Substitutions in a nanobody directed at a Chitinimonas RimJ/RimL-family N-acetyltransferase

The surface covered by the nanobody comprised a helical stretch, several loops and neighbouring strand residues of a RimJ/RimL-family protein N-acetyltransferase from Chitinimonas. Every structure and every effect on binding described here was predicted by computation, not measured.

Target sequence: MPSEADTPPWLDSARLSLRRWRAGDLDAFCALTANPAVMRWVGDGSTLSRAQTALWIDKANANIARWGFGTHAVHECASQRIIGWAGLIRSSHTQGDSEAEIIYALAPTAWGQGYASELCQAIVSWAWAHSALEQILATLDPANLASQRVVEKCGFRHGGDHLDEDGLPESHYRLSRPGALRQR

Starting nanobody sequence: QVQLVETGGGLVQPGGSLRLSCTASGFIFSAASMNWVRQAPGKGLEWLSGISRNAYDTYYADSVKGRFTISRDNAKNTLYLQMNSLQPDDTAVYFCAKTKKLWEFFLDGEGFDIWGQGTQVTVSS

Predicted complex (target, then binder):
């Protein structure tokens, strides 16, 4: 049986390593999903139970196995701790096999260090180098100015506001694959 | 009032087929991802299938892939599950569920915020 040490990371950035979830990661993930400050901009803003978080781990790993991308655990290299999650997902906003949505969230102790921008840039670079994706989407609460700045720094363009299932506004951002890279 | 109502359950012989329906109200159905989940006697919840808001993307658990087909009619606020080649271990209460508003698509029980009351499916001779 391969150990967790035998599984390579999905990708590394300068300070972070993005990896599949392991059986021992549940407590660390629960600390994130039970934290209202972390979950404020995630979904409807409500926190998750331990059972919901365990299901998310299972689904994230299943999606990674299915599509080669999904929600990954974000490890801080200096501390070796899980400090958040990030990745590409197929969501209710994506259409077909050529689109994915970028997601990320970080523990409050990891904010203000440029980690979100570092994650976004690394994930976008991976998508263009190693996937068939043509577009990457981001959907954000209009009040979430910090994440809007992050995706704009990575080249996403605001594509307009739409309504969610509750009739509330959500801002849609898009990044398209550069044409020169695809043609080669 | 937010509501999901399942219909179409019943008794069927092994190898038979059933079509379940789920009618939604109280939210913008066409903006939500929807799912089918079941609970067999004495077992936990098992996610079966999910469908994106535009119906372009459909997802299936390995246990039902090739036998079950999820679909939706957004004009009628209705979700469907066509179940073919039913076997005794498909016996369960079947629920439709709305995906919780998270940017990642959640496919199992605790990732859903609105549930129907369920419809019983029994497969026996």
């Amino acid at each position: 049986m391969p150990s967790e040490a035998d599984t390579p990371p999905w990708l590394d950035s300068a300070r972070l390593s993005l990896r599949r979830w392991r059986a021992g990661d549940l407590d660390a993930f629960c600390a994130l999903t039970a934290n209202p400050a972390v979950m404020r901009w995630v979904g409807d803003g409500s926190t998750l139970s331990r059972a919901q978080t365990a299901l998310w781990i299972d689904k994230a790993n299943a999606n990674i196995a299915r599509w080669g991308f999904g929600t990954h655990a974000v490890h801080e290299c200096a501390s070796q701790r899980i400090i958040g999650w990030a990745g590409l997902i197929r969501s209710s906003h994506t259409q077909g096999d050529s689109e994915a949505e970028i997601i990320y969230a970080l523990a409050p102790t990891a904010w203000g260090q440029g980690y979100a921008s570092e994650l976004c840039q690394a994930i976008v670079s991976w998508a263009w180098a190693h996937s068939a994706l043509e577009q990457i989407l981001a959907t954000l609460d209009p009040a979430n100015l910090a994440s809007q700045r992050v995706v704009e720094k990575c080249g996403f363009r605001h594509g307009g506001d739409h309504l969610d299932e509750d009739g509330l506004p959500e801002s849609h951002y898009r990044l398209s694959r550069p044409g020169a890279l695809r043609q080669r | 009032q937010v509501q999901l109502v399942e219909t179409g359950g019943g008794l069927v012989q092994p190898g038979g087929s059933l079509r379940l329906s789920c009618t939604a109200s109280g939210f913008i159905f066409s903006a939500a991802s929807m799912n089918w989940v079941r609970q067999a006697p004495g077992k936990g919840l098992e996610w079966l299938s999910g469908i994106s808001r535009n119906a372009y993307d459909t997802y299936y658990a390995d246990s039902v892939k090739g036998r079950f087909t999820i679909s939706r009619d957004n004009a009628k606020n209705t979700l469907y599950l066509q179940m073919n080649s039913l076997q005794p271990d498909d016996t369960a209460v079947y629920f439709c569920a709305k995906t919780k508003k998270l940017w990642e698509f959640f496919l199992d029980g605790e990732g859903f915020d609105i549930w129907g009351q369920g419809t019983q499916v029994t497969v026996s001779s």

Residues were numbered sequentially along each chain, not by an antibody scheme. Each variant was built on and compared with the best design so far, called the reference. The first reference was the starting nanobody, which could not be placed reliably on the target, so its residues had no assignable contacts.

Variant 1 combined F27->Y + K101->S + F106->L, adding a hydroxyl in CDR1 and removing a positive charge and an aromatic ring from CDR3. Predicted affinity was lower. The binding mode remained undefined and offered no structural explanation.

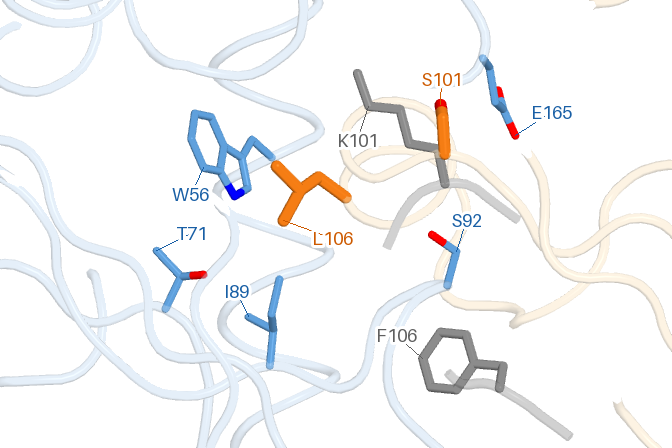
K101->S + F106->L near target W56, T71, I89, S92 and E165, with the old binder laid onto the new pose, old side chains gray, new ones orange and target residues blue. Each close-up shows one of several predicted models, with close polar atoms joined by dashes; the text follows the consensus of the predictions, so the two can differ.

Variant 2, E104->N + D108->K + E110->V, removed three acidic side chains from CDR3 and introduced a basic one. The set was predicted to be deleterious. Without a reliable complex, the shift in charge could not be tied to any interaction.

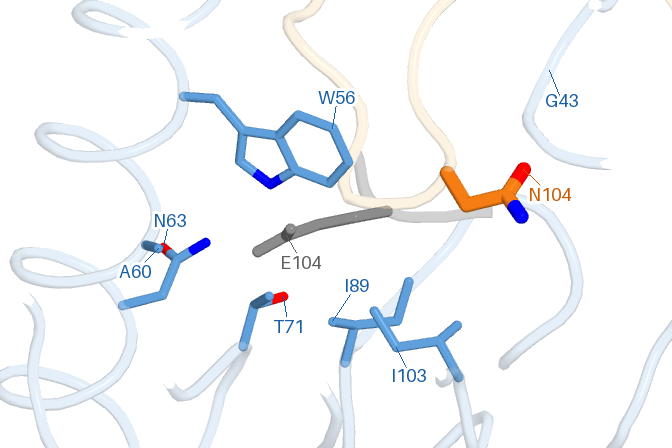
E104->N with target G43, W56, A60, N63, T71, I89 and I103.

In variant 3, Y59->G + K101->S took an aromatic side chain from CDR2 and a lysine from CDR3. Predicted affinity was lower, and placement stayed uncertain. K101->S was shared with variant 1, but neither variant isolated it.

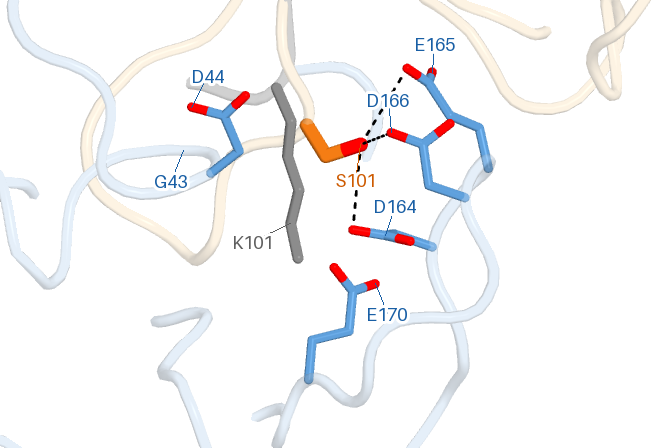
K101->S with target G43, D44, D164, E165, D166 and E170.

Variant 4 made one side chain smaller in each CDR through F27->L + Y56->V + L102->S. This was predicted to be deleterious. Loss of nonpolar surface was a possible cause, although no dependable contacts were available to support it.

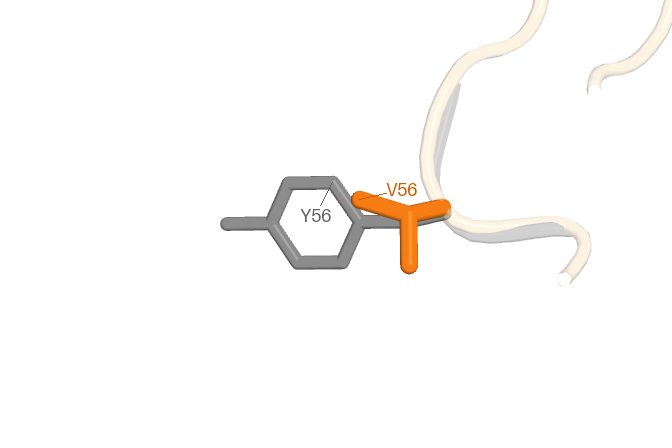
Y56->V, with the old binder laid onto the new pose and no target residue near enough to draw.

Variant 5 replaced two CDR3 lysines with largely uncharged polar residues, K98->H + K101->Q. It had lower predicted affinity and no settled orientation. The result suggested that at least one lysine was useful, without showing which.

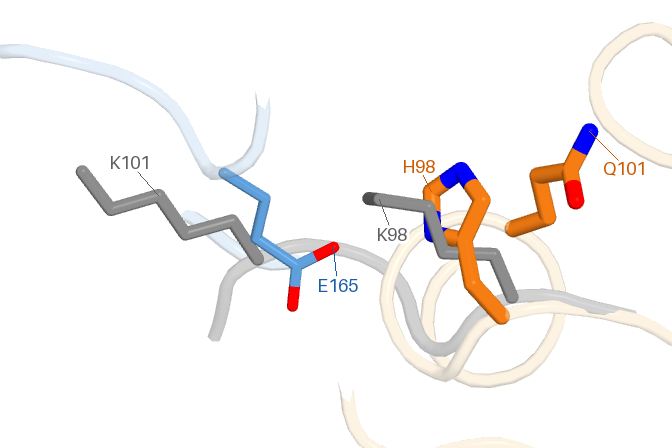
K98->H + K101->Q near target E165, with the old binder laid onto the new pose.

Variant 6, R53->G + F106->I, removed a long cationic side chain from CDR2 and exchanged a CDR3 ring for a branched aliphatic group. Predicted affinity was higher, and this variant became the reference. The nanobody now adopted a defined pose, in which its G53 backbone hydrogen-bonded to target S92 while its I106 made no consistent contact. Removing the arginine may have let CDR2 approach the target loop, although the two substitutions were not tested separately.

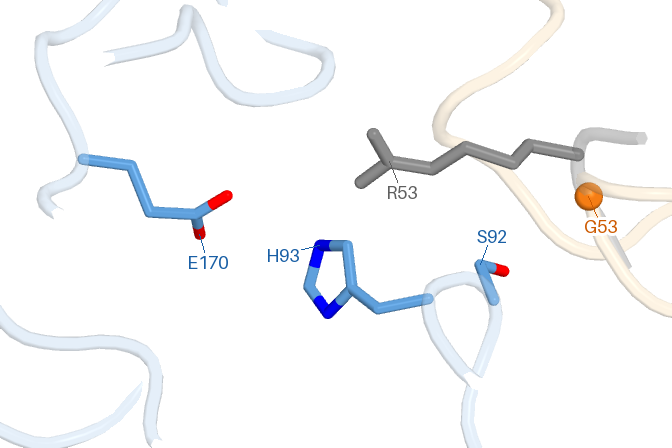
R53->G with target S92, H93 and E170.

Variant 7 carried G53->L + Y59->W. In the reference, G53 bonded to target S92, and Y59 lay against target R66 and W67. The pair was predicted to be deleterious. The defined pose was lost, perhaps because one or both larger side chains crowded the CDR2 side of the interface.

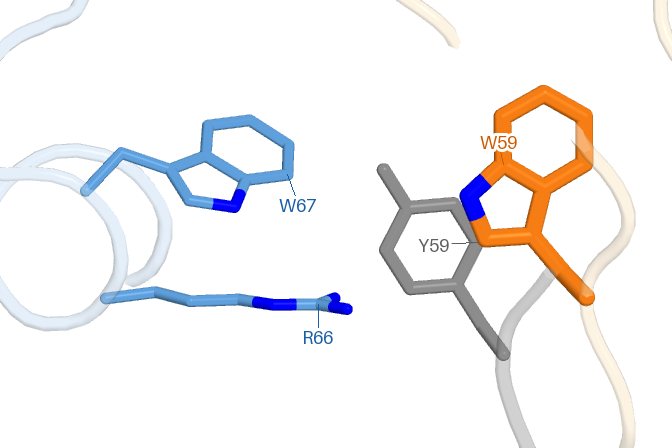
Y59->W with target R66 and W67.

Variant 8 introduced I28->F + K100->L. Binder I28 had rested against target L163, D164 and E165, sharing a backbone-to-backbone hydrogen bond with the last, whereas binder K100 only grazed target Q52. Predicted affinity was lower, with no reliable placement. A bulkier ring at position 28 might have disturbed the backbone pairing, though the lysine replacement could also have contributed.

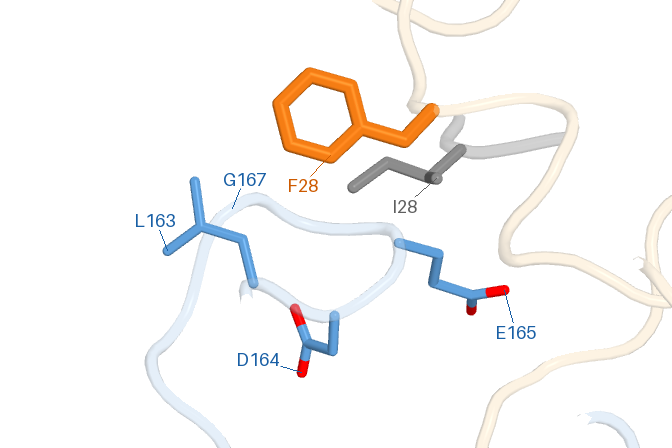
I28->F with target L163, D164, E165 and G167.

Variant 9 was A32->F + E104->R + L107->S. Binder A32 had contacted target E165, and binder L107 had lightly touched target K59 and R66. Binder E104 had hydrogen-bonded to target W56 and T71 while lying against A60 and I89. The combination was predicted to be strongly deleterious, and no clear binding mode remained. Either enlarged side chain could plausibly have clashed with the target.

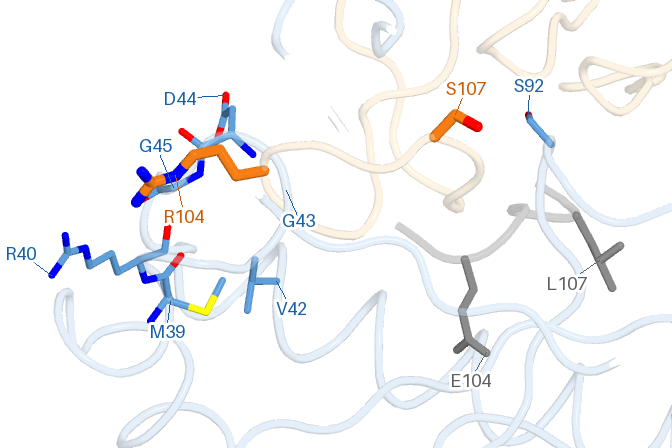
E104->R + L107->S, with the variant laid onto the earlier pose near target M39, R40, V42, G43, D44, G45 and S92.

Variant 10 contained only E104->S, shortening the glutamate that reached target W56, A60, T71 and I89. The substitution was predicted to be beneficial and was carried forward. The serine had no persistent partner, but contacts appeared elsewhere: binder N54 met target S92, binder D57 formed a salt bridge with target R90, and binder F105 reached target V42. Holding a carboxylate in partly nonpolar surroundings may have cost more in lost hydration than its hydrogen bonds repaid.

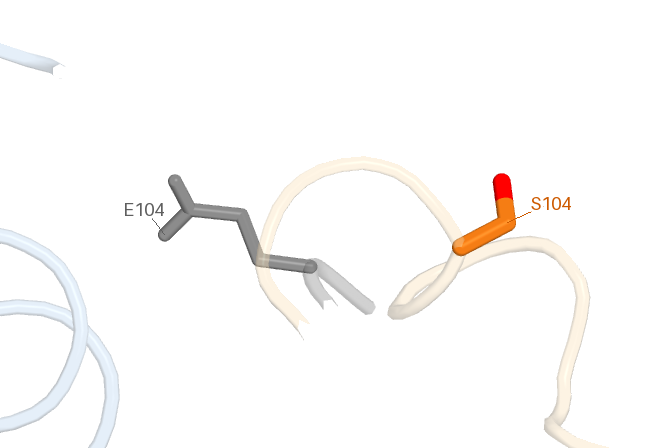
E104->S, with the old binder laid onto the new pose and no target residue within drawing range.

Variant 11 introduced two arginines, A31->R + K101->R. Binder A31 had touched target E165, while binder K101 contacted target G43 and formed a salt bridge with D164. Predicted affinity was much lower, and the complex became poorly defined. Added positive charge was thus not sufficient at this acidic patch, possibly because one or both arginines did not fit.

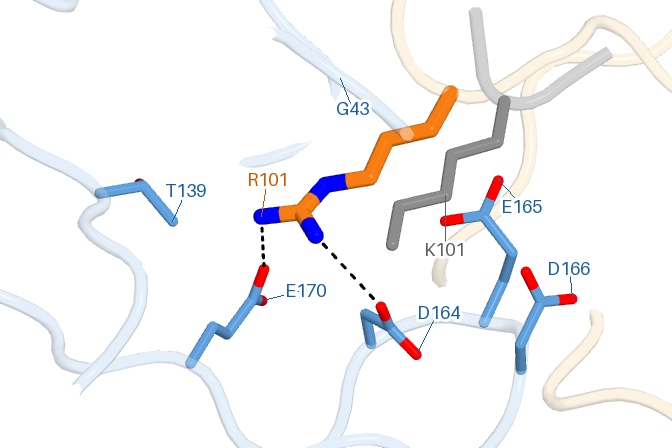
K101->R with target G43, T139, D164, E165, D166 and E170.

In variant 12, S52->E + I106->L altered a serine at the fringe of target S91 and S92 and an isoleucine that by now lay against target W56. The pair was predicted to be strongly deleterious. No trustworthy pose was obtained. A long, charged side chain may have obstructed the approach of CDR2, although altered branching at position 106 could not be excluded as a cause.

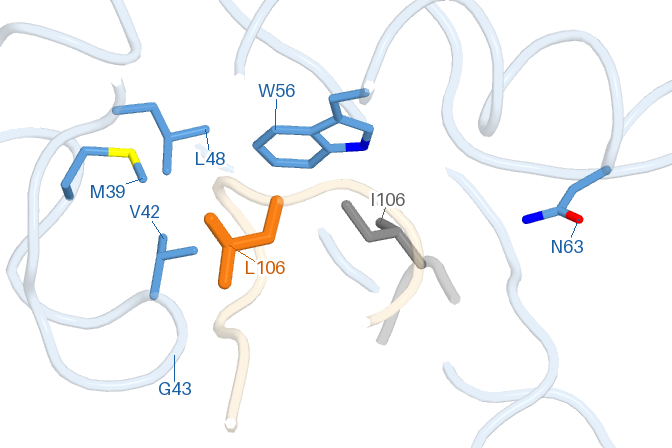
I106->L, with the variant laid onto the earlier pose near target M39, V42, G43, L48, W56 and N63.

Variant 13 made the single substitution G53->S at the glycine whose backbone bonded to target S92. Predicted affinity was lower. The serine hydrogen-bonded to the backbone of target S92, and binder F105 and L107 gained contacts with target S91 and W56, respectively. However, binder N54 lost its packing against target S92, as did binder F105 against target V42. Even a small side chain here appeared to shift the fit unfavorably.

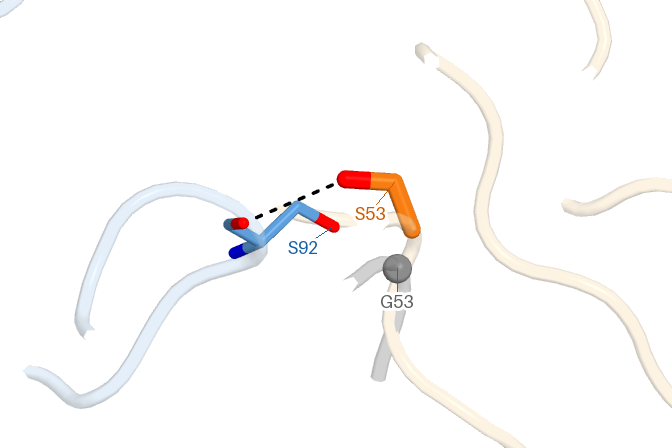
G53->S with target S92.

Variant 14 combined S52->D + F105->P. Binder S52 had only skimmed target S91 and S92, whereas binder F105 sat against target V42, W56 and I89. Predicted affinity was far lower, and the orientation became uncertain. Proline removed an aromatic surface and probably constrained the CDR3 backbone, while an acid at position 52 was again a possible liability.

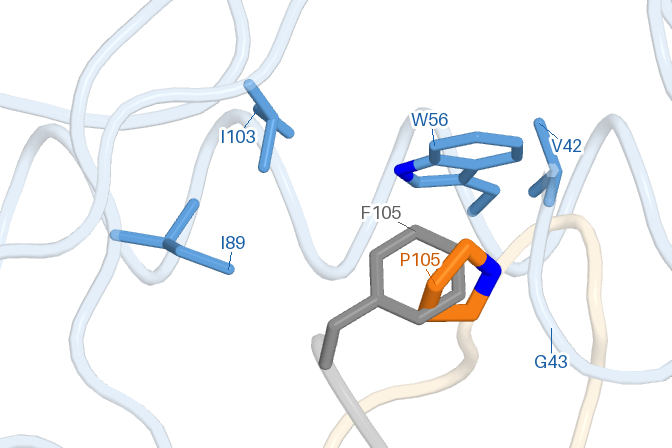
F105->P, with the variant laid onto the earlier pose near target V42, G43, W56, I89 and I103.

Variant 15 comprised T99->S + W103->F + S104->E. In the reference, T99 marginally contacted target E165, W103 leaned on target Q52, and S104 had no regular partner. Predicted affinity was higher, and all three substitutions were retained. Binder S99 remained peripheral, while binder F103 met target L48 and W56, a nonpolar surface suited to a phenyl ring. The restored E104 lay against target S91 and hydrogen-bonded to the S92 backbone, away from its earlier site, which may explain why glutamate was now tolerated.

Elsewhere, binder E110 gained a backbone hydrogen bond to target Q52, and binder D113 came near the like-charged target E165. Binder K101, F105 and I106 lost packing against target D164, V42 and W56, respectively. The net gain probably reflected a rearranged CDR3 and could not be assigned to one substitution.

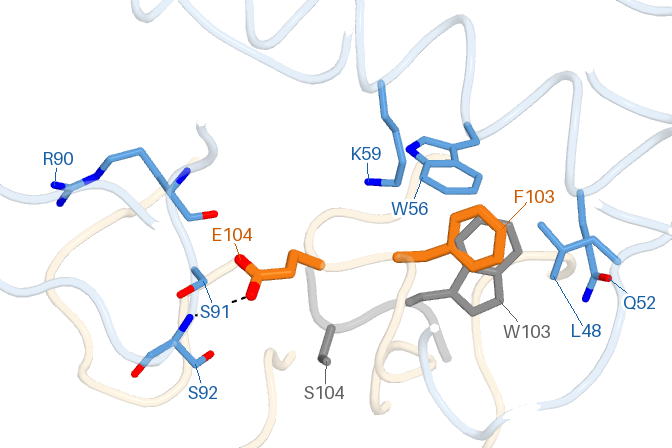
W103->F + S104->E with target L48, Q52, W56, K59, R90, S91 and S92.

Variant 16 was K100->T + K101->N + E104->S. Binder K100 had brushed target Q52 and E165, and binder E104 had engaged target S91 and S92. Binder K101 had contacted target G43 and E165 and formed salt bridges with D164 and E170. The set was predicted to be strongly deleterious. In a shifted pose, binder T100 and N101 made only glancing contacts around target D44 and E165, and binder S104 made no lasting one. Binder N54 and F103 also lost packing against target S92 and W56, respectively. Because E104->S had been favorable in an earlier background, loss of the salt bridges was the likeliest cause, though it was not isolated.

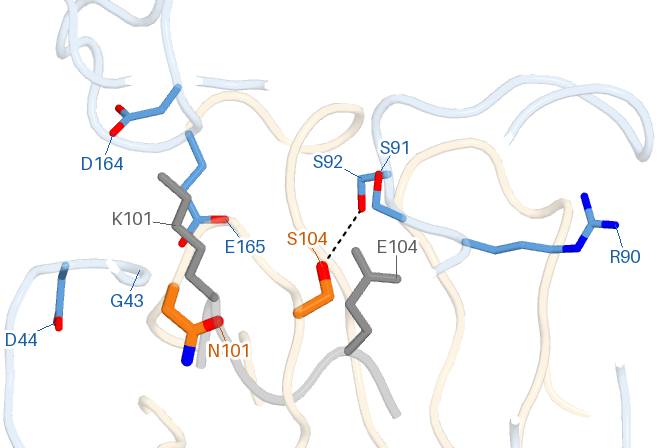
K101->N + E104->S with target G43, D44, R90, S91, S92, D164 and E165.

Variant 17 paired N54->D + G111->Y. Binder N54 had hydrogen-bonded to the backbone of target S92 and T94, while binder G111 had no stable contact. Predicted affinity was much lower, and the nanobody could no longer be placed with confidence. Aspartate lacks the amide donor that may have served those bonds, and tyrosine could have distorted CDR3.

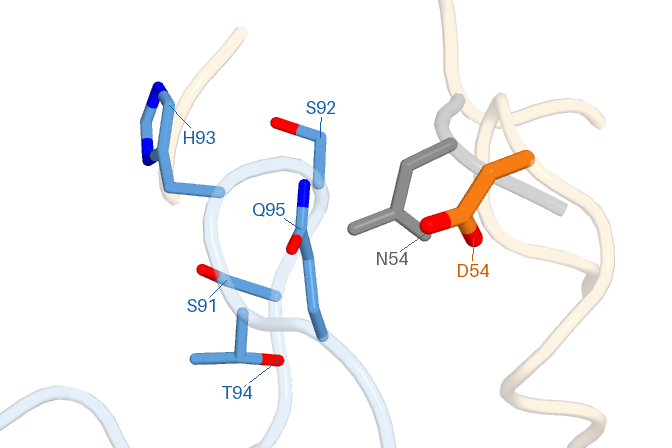
N54->D with target S91, S92, H93, T94 and Q95.

The best design overall was variant 15, which differed from the start by R53->G + T99->S + W103->F + F106->I. Its predicted affinity was far higher than that of the start, and its interface was modelled with moderate confidence.

Final nanobody sequence: QVQLVETGGGLVQPGGSLRLSCTASGFIFSAASMNWVRQAPGKGLEWLSGISGNAYDTYYADSVKGRFTISRDNAKNTLYLQMNSLQPDDTAVYFCAKSKKLFEFILDGEGFDIWGQGTQVTVSS

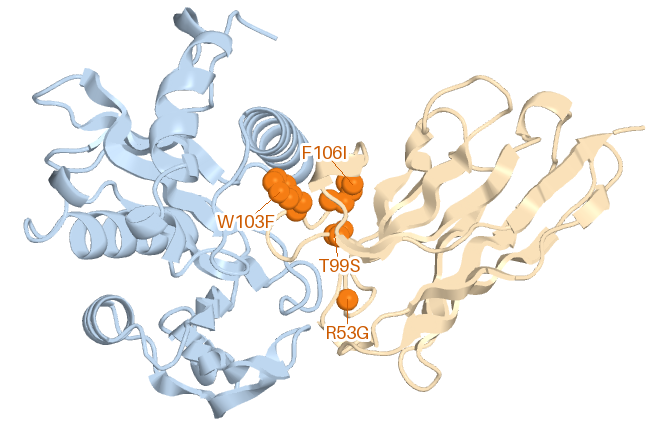
The whole final complex, with the target pale blue, the binder pale orange and side chains that differ from the start as orange spheres.

The predictions favored a binder matched to three regions of the target. At the acidic patch of target D164, E165 and E170, they favored salt-bridging lysines at binder positions 98 and 101, alongside the backbone pairing of I28 and the small A31 and A32. Around target S92, they favored a close-fitting CDR2 with glycine at 53, an amide at 54, an aspartate at 57 facing target R90, and tyrosine at 59 against target R66. Over target V42, L48, L55, W56 and K59, they favored nonpolar binder residues L102, F103, F105 and L107. Binder E104 was acceptable beside target S91 and S92, but was better replaced by serine when it lay among target W56, A60 and I89.

The predictions disfavored adding a side chain at binder position 53. On the weaker evidence of combined substitutions, they also argued against replacing K101, adding bulk at 28, 31 or 32, placing acids at 52 or 54, and introducing proline at 105.